# Designing a nanobody against an EthD domain

A helical proline, its ring exposed between glycine and asparagine neighbors, marks this site on an EthD domain-containing protein from Clonostachys. The structures and binding effects described here are model predictions, and experiments might show otherwise.

Target sequence: MFSQSNITVLYQSCPDGNGSFNIEYYVEKHMKLVEKAWKAVGIQAWQVIKFAGQPAGSPQPYCAAAIVTFDSRDGAERALQAEETKEVFGDVPNFTNLTPLLMTGDVSGRWVTSSSEQC

Starting nanobody: EVQLVESGGGLVQAGESLRLSCAASGSFGEIYSYGWYRQPPGKQREGVAAITVSGKTKYAESVKGRFAISKANAKNTVYLQMNSLRPEDTAVYYCKVWELNRGYWGQGTQVTVSS

Co-folded model of the target and the binder:
Amino acid sequence: MFSQSNITVLYQSCPDGNGSFNIEYYVEKHMKLVEKAWKAVGIQAWQVIKFAGQPAGSPQPYCAAAIVTFDSRDGAERALQAEETKEVFGDVPNFTNLTPLLMTGDVSGRWVTSSSEQC
Amino acid sequence: EVQLVESGGGLVQAGESLRLSCAASGSFGEIYSYGWYRQPPGKQREGVAAITVSGKTKYAESVKGRFAISKANAKNTVYLQMNSLRPEDTAVYYCKVWELNRGYWGQGTQVTVSS
Repeated sequence: MFSQSNITVLYQSCPDGNGSFNIEYYVEKHMKLVEKAWKAVGIQAWQVIKFAGQPAGSPQPYCAAAIVTFDSRDGAERALQAEETKEVFGDVPNFTNLTPLLMTGDVSGRWVTSSSEQC
Repeated sequence: EVQLVESGGGLVQAGESLRLSCAASGSFGEIYSYGWYRQPPGKQREGVAAITVSGKTKYAESVKGRFAISKANAKNTVYLQMNSLRPEDTAVYYCKVWELNRGYWGQGTQVTVSS
């Protein structure tokens, strides 16, 4: 039984070319806003994924994602209801005209290398 | 279902003003922000202005000082006041509304500015 949970956010590609996503603002400004807004509800980590190009012309349904880890399921659920979260969601037009698709989930499995010996 | 209706576009002379509005109707949750975008002839759609539910605004550099975005939360309506219009402001103007996990685009309204 795992205590950690994630909020995962996907940004859907726009095949007609009208979509835009400012990854630099997202990483440097938006995710700092996220850290501040969700400190009280147990944010532990985040990562932003810029999806690599299309292998051999395959369609790319999403252009970017964020995975935000919380120390508990309760923390992730409270994040979605917190007043501070209105500023996080309100910031979306500053980096994209796409619609975020947001999901919560419990961590059901994890492996990490023994990187503590390598750091 | 949610519908967005833009209005207020038209043909005007350079230097004149227009006010666009975009009213959201239907069954939707809490709106977090509104945006105005435009697509000039033969160009890609570009951002014009945005406003959050709390009233924070952002503008494209090309319209700063001439355009003003505002909202009426009780009516789920966003406005764009466009002053000192120039021929390069000619475009189809679109609104977008963000709520959690959903976004909606209007159908667009034509603004044409002649010299």

Numbering runs sequentially along each chain, without an antibody scheme. The proline is target P93, and the site stretches from helical K86 and E87 through a loop around N97 to a strand bearing L101 and L102. All substitutions are in the binder, and each round is compared with the parent sequence, the best design so far.

## Round 1: S33D, L100Y

Binder S33 in CDR1 rests on target P93, and L100 in CDR3 lies against target F89 and L102. The variant's predicted affinity comes out far behind the parent's. No reliable pose emerges. A charge beside proline or a bulkier ring at the hydrophobic patch could be responsible.

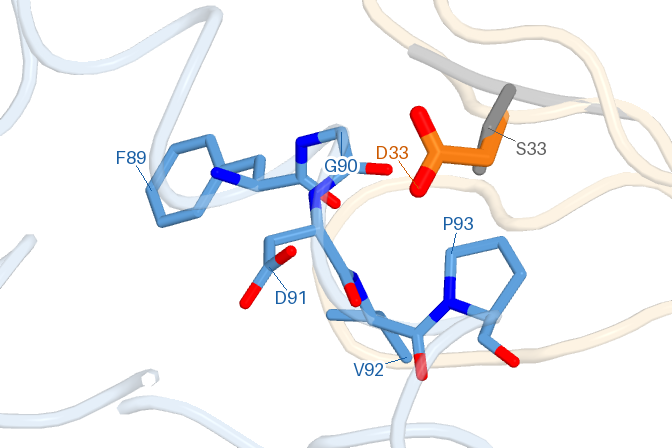
S33D overlaid on the parent's pose near target F89 to P93, with the old side chain gray, the new one orange and target residues blue. Here and below, any dashes link polar atoms that lie close in one sampled model; the text counts only contacts that most of the models share.

## Round 2: S54T

Binder S54 in CDR2 has no consistent target contact. For S54T, the predicted binding verdict is favorable, and it enters the parent sequence. Threonine grazes target K86, and binder S33 gains a hydrogen bond to the backbone of target G90. The branched side chain may steady the loop.

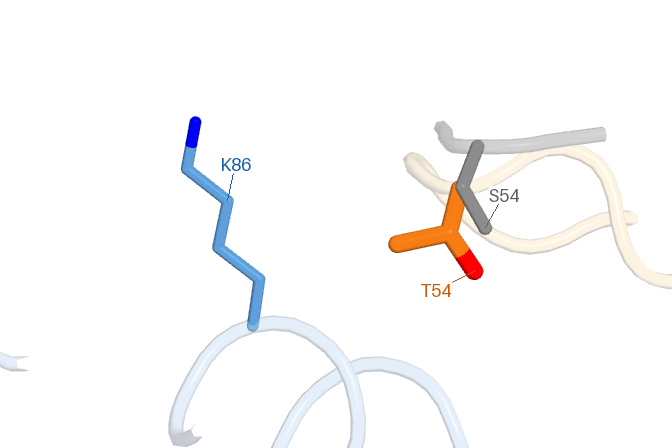
S54T beside target K86.

## Round 3: S33A, V53S, N101D

Binder S33 touches target G90 and P93, and V53 in CDR2 leans on target K86. N101 in CDR3 contacts target L101 and L102, hydrogen-bonding to the latter's backbone. Judged against the parent, the modelled hold is much looser. A33 keeps only P93, D101 keeps only its packing with L102, and S53 scarcely reaches K86. Any of these losses could matter.

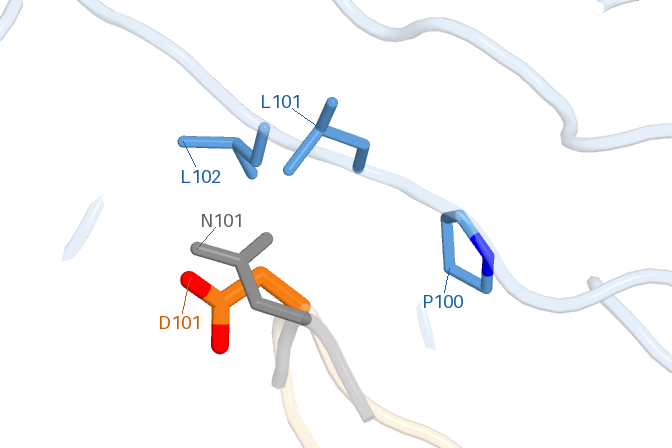
N101D beside target P100, L101 and L102.

## Round 4: S33A, T52S, N101D

S33A and N101D return, now with a substitution at T52, which sits against target G90 from CDR2. Predicted affinity comes out ahead, and all three are carried forward. S52 still meets G90, while A33 and D101 again give up their hydrogen bonds. The contacts do not explain the gain, but the contrast with round 3 suggests that V53S is costly, T52S helpful, or both.

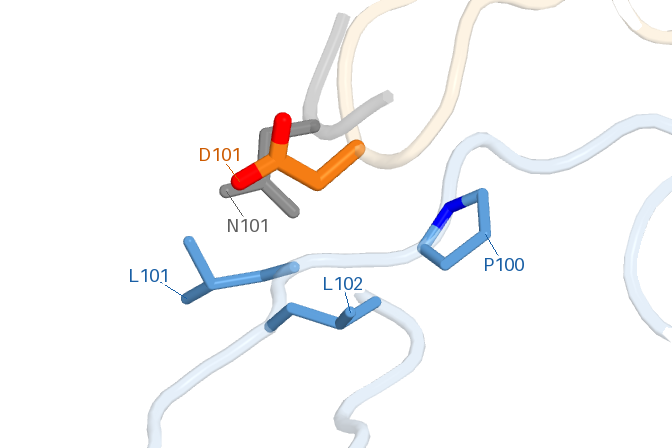
N101D near the target strand from P100 to L102.

## Round 5: E30I, W98Y

Binder E30 in CDR1 forms a salt bridge with target K86. W98 in CDR3 covers target V92, P93 and N97 and hydrogen-bonds to the L98 backbone. The computed verdict is strongly unfavorable, with no dependable pose. Isoleucine cannot pair with lysine's charge, and tyrosine offers a smaller ring, so either could hurt.

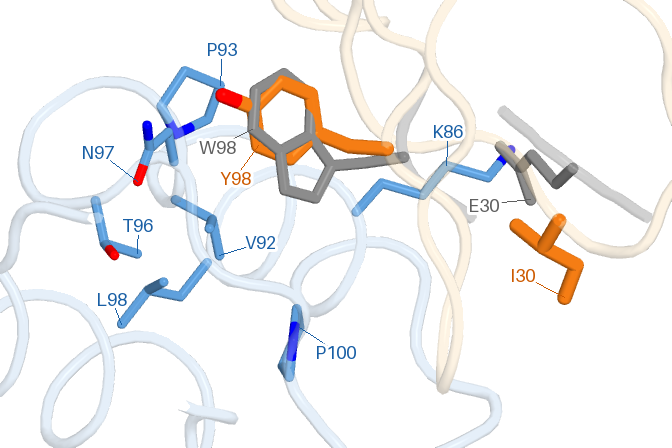
W98Y and E30I with target K86, V92, P93, N97 and L98.

## Round 6: Y32S, S52G, V53I

Binder Y32 in CDR1 spans target K86 and F89, while S52 meets target G90 and V53 meets K86. The predicted hold is looser than the parent's. S32 retains only F89, G52 hardly reaches G90, and I53 stays on K86. Reduced coverage of the helix is a plausible cause.

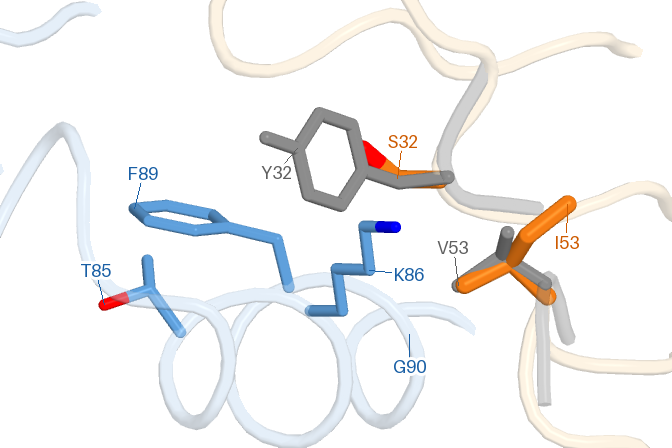
Y32S and V53I near target K86, F89 and G90.

## Round 7: Y32W, L100H

Binder Y32 and L100 share target F89, also contacting target K86 and L102 respectively. Modelled affinity falls behind the parent's. W32 keeps F89 but loses K86, and H100 makes no consistent contact. The more polar histidine probably suits this hydrophobic patch poorly, though tryptophan may share the blame.

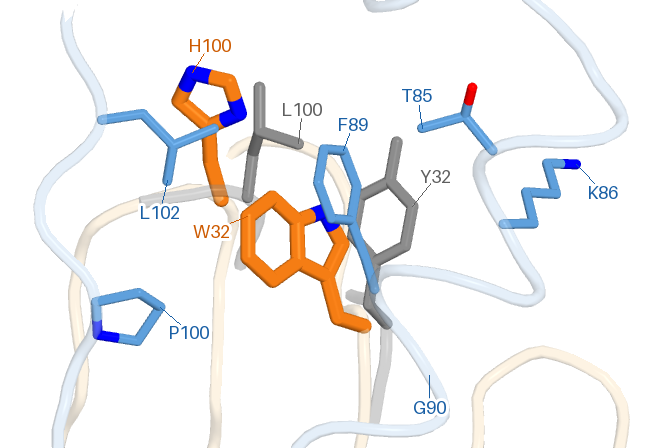
Y32W and L100H near target K86, F89 and L102.

## Round 8: S52Y, R102I

Binder S52 lies against target G90, and R102 in CDR3 just brushes target T99 and P100. The predicted verdict is heavily unfavorable, and the complex has no trustworthy pose. Glycine lets a partner approach the helix closely, so tyrosine may lack room, although R102I is not tested separately.

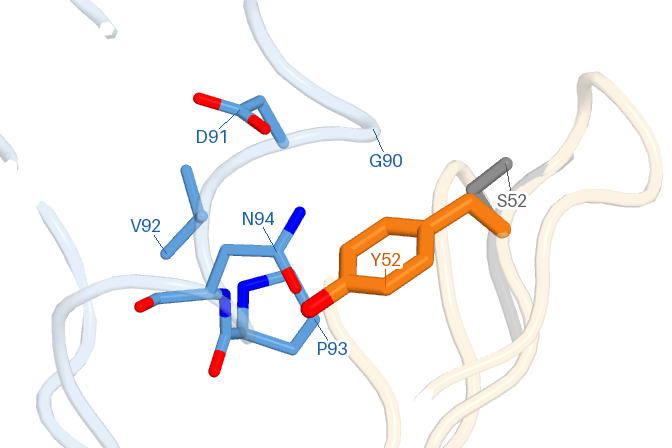
S52Y overlaid on the parent's pose near target G90 to N94.

## Round 9: V53Y

Binder V53 rests against target K86. With tyrosine there, the computed hold is looser. Y53 packs against K86 and hydrogen-bonds to it, and binder E30 gains packing there too. However, binder T54 loses the hydrogen bond and packing that it makes with target E87 in the current parent. The ring seems to gain its contacts at a neighbor's expense.

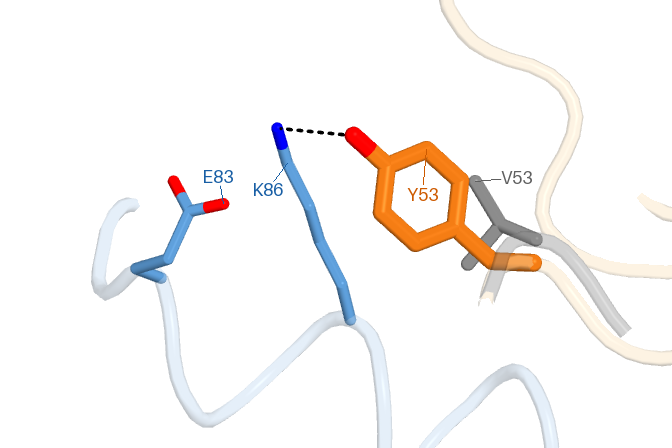
V53Y beside target E83 and K86.

## Round 10: K96R, L100E

Binder K96 in CDR3 hydrogen-bonds to target T99 and the N97 backbone, while L100 covers target F89 and L102. Predicted affinity drops far behind, with no reliable pose. Glutamate would put charge against hydrophobic side chains, and arginine may not reproduce lysine's bonding geometry.

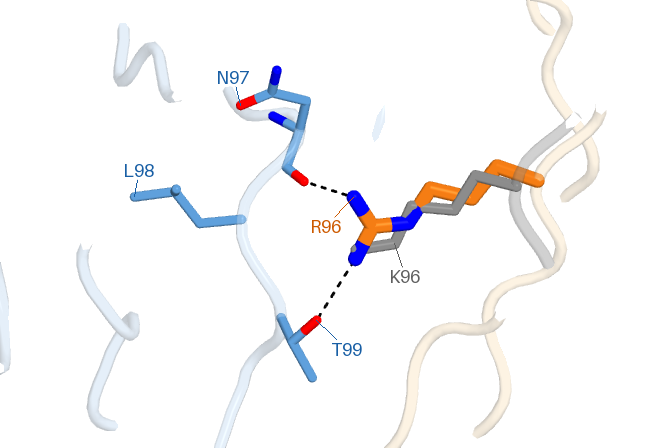
K96R beside target N97, L98 and T99.

## Round 11: F28L, G55D

Neither binder F28 in CDR1 nor G55 in CDR2 has a consistent target contact. The modelled verdict is favorable, and both substitutions join the parent sequence. The new residues make no lasting contact either, leaving the gain unexplained. An effect on loop shape is possible.

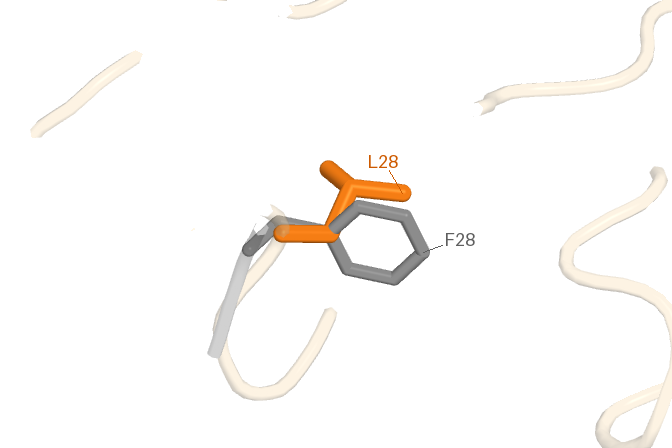
F28L, with no target residue close enough to be drawn.

## Round 12: V53L, T54I, D101T

Binder V53 and T54 contact target K86, and T54 also packs against and hydrogen-bonds to target E87. In this parent, D101 touches target L101 and L102. The predicted hold is far looser. L53 keeps K86, I54 keeps only packing with E87, and T101 keeps only L102. Binder E30 also loses its salt bridge, and binder L100 loses target L102, suggesting disruption at both ends of the site.

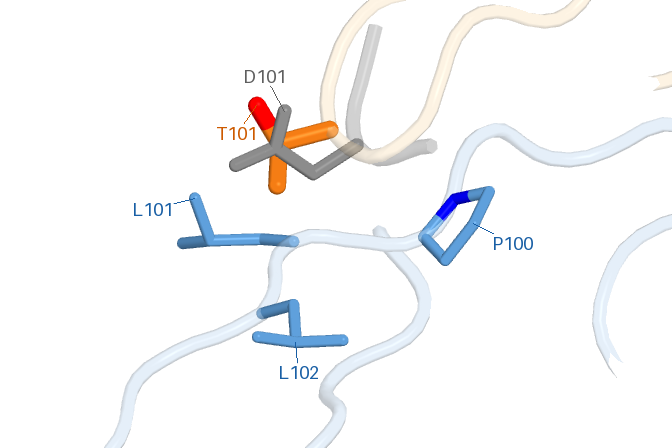
D101T beside target P100, L101 and L102.

## Round 13: K56E, K58N, G103Y

In CDR2, binder K56 forms a salt bridge with target E87, and K58 packs against target N94 and bonds to its backbone. G103 in CDR3 grazes target T99. Computed affinity comes out far behind, without a credible pose. Repulsion between the new glutamate and E87 is a likely contributor, though all three substitutions could matter.

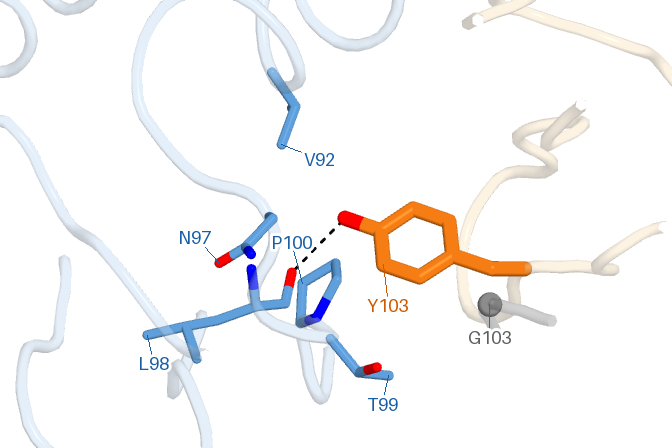
G103Y near target N97 to P100.

## Round 14: T54F, D101L

Binder T54 engages target K86 and E87, while D101 lies along target L101 and L102. The predicted verdict is strongly unfavorable, and no pose is dependable. Phenylalanine lacks the hydroxyl that bonds to E87, and leucine may fit the strand edge poorly despite its hydrophobic neighbors.

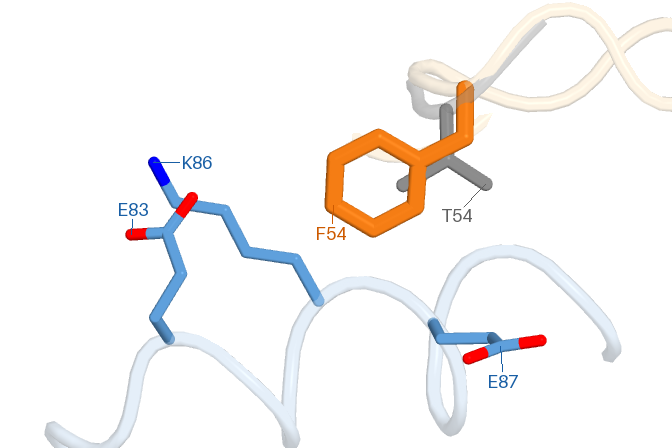
T54F near target E83, K86 and E87.

## Round 15: Y32R, S52E, K58V

Binder Y32 covers target K86 and F89, S52 meets target G90, and K58 bonds to target N94. The modelled hold is much looser, with no convincing pose. Arginine near K86 may be repelled, glutamate may crowd G90, and valine cannot supply lysine's hydrogen bond.

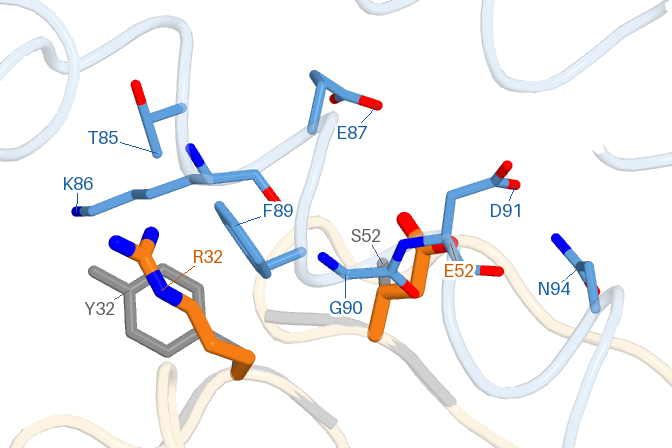
Y32R and S52E overlaid on the parent's pose near target K86, F89 and G90.

## Round 16: A50G, W98Y, D101L

Binder A50 in CDR2 and W98 both contact target P93, with W98 also reaching V92, N97 and L98. D101 touches target L101 and L102. Predicted affinity falls far behind, and no reliable pose forms. The smaller residues may leave the proline poorly covered, but D101L could also contribute.

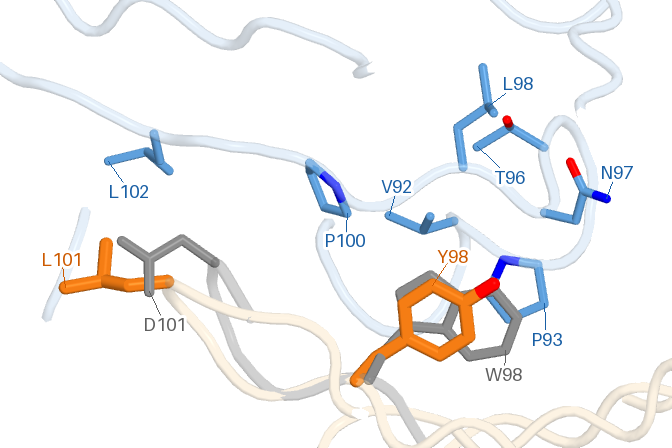
W98Y and D101L near target V92, P93, N97 and L102.

## What this target wants

The best design comes from round 11 and carries F28L, S33A, T52S, S54T, G55D and N101D. Its predicted binding is far better than the starting nanobody's, and its interface is modelled with confidence.

Final sequence: EVQLVESGGGLVQAGESLRLSCAASGSLGEIYAYGWYRQPPGKQREGVAAISVTDKTKYAESVKGRFAISKANAKNTVYLQMNSLRPEDTAVYYCKVWELDRGYWGQGTQVTVSS

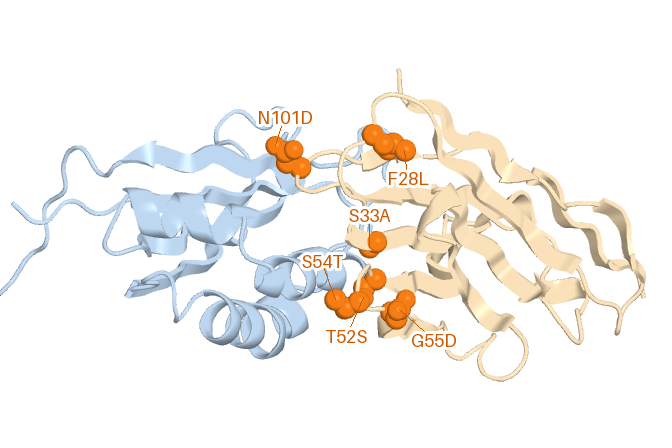
The final complex, with the target pale blue, the binder pale orange and side chains that differ from the start as orange spheres.

The predictions favor close, compact packing along the helix: binder A33 and A50 on target P93, S52 on target G90, and V53 on target K86. Binder W98 supplies a broad ring across target V92, P93 and N97, while Y32 and L100 cover target F89.

Polar partners surround this core. Binder E30 pairs with target K86, and K56 and the hydroxyl of T54 engage target E87. Binder K58 and K96 bond to the target backbone at N94 and N97, and D101 lies along target L101 and L102. From the framework, Y37 and W105 flank target N97, and R45 reaches target N18.

The predictions argue against bulk at binder positions 52 to 54, shrinking W98, replacing L100 with polar residues, and breaking the charge pairs. Most of these cautions are inferred from combined substitutions. V53Y, tested alone, shows that an added hydrogen bond can accompany weaker predicted binding when a neighbor loses its own.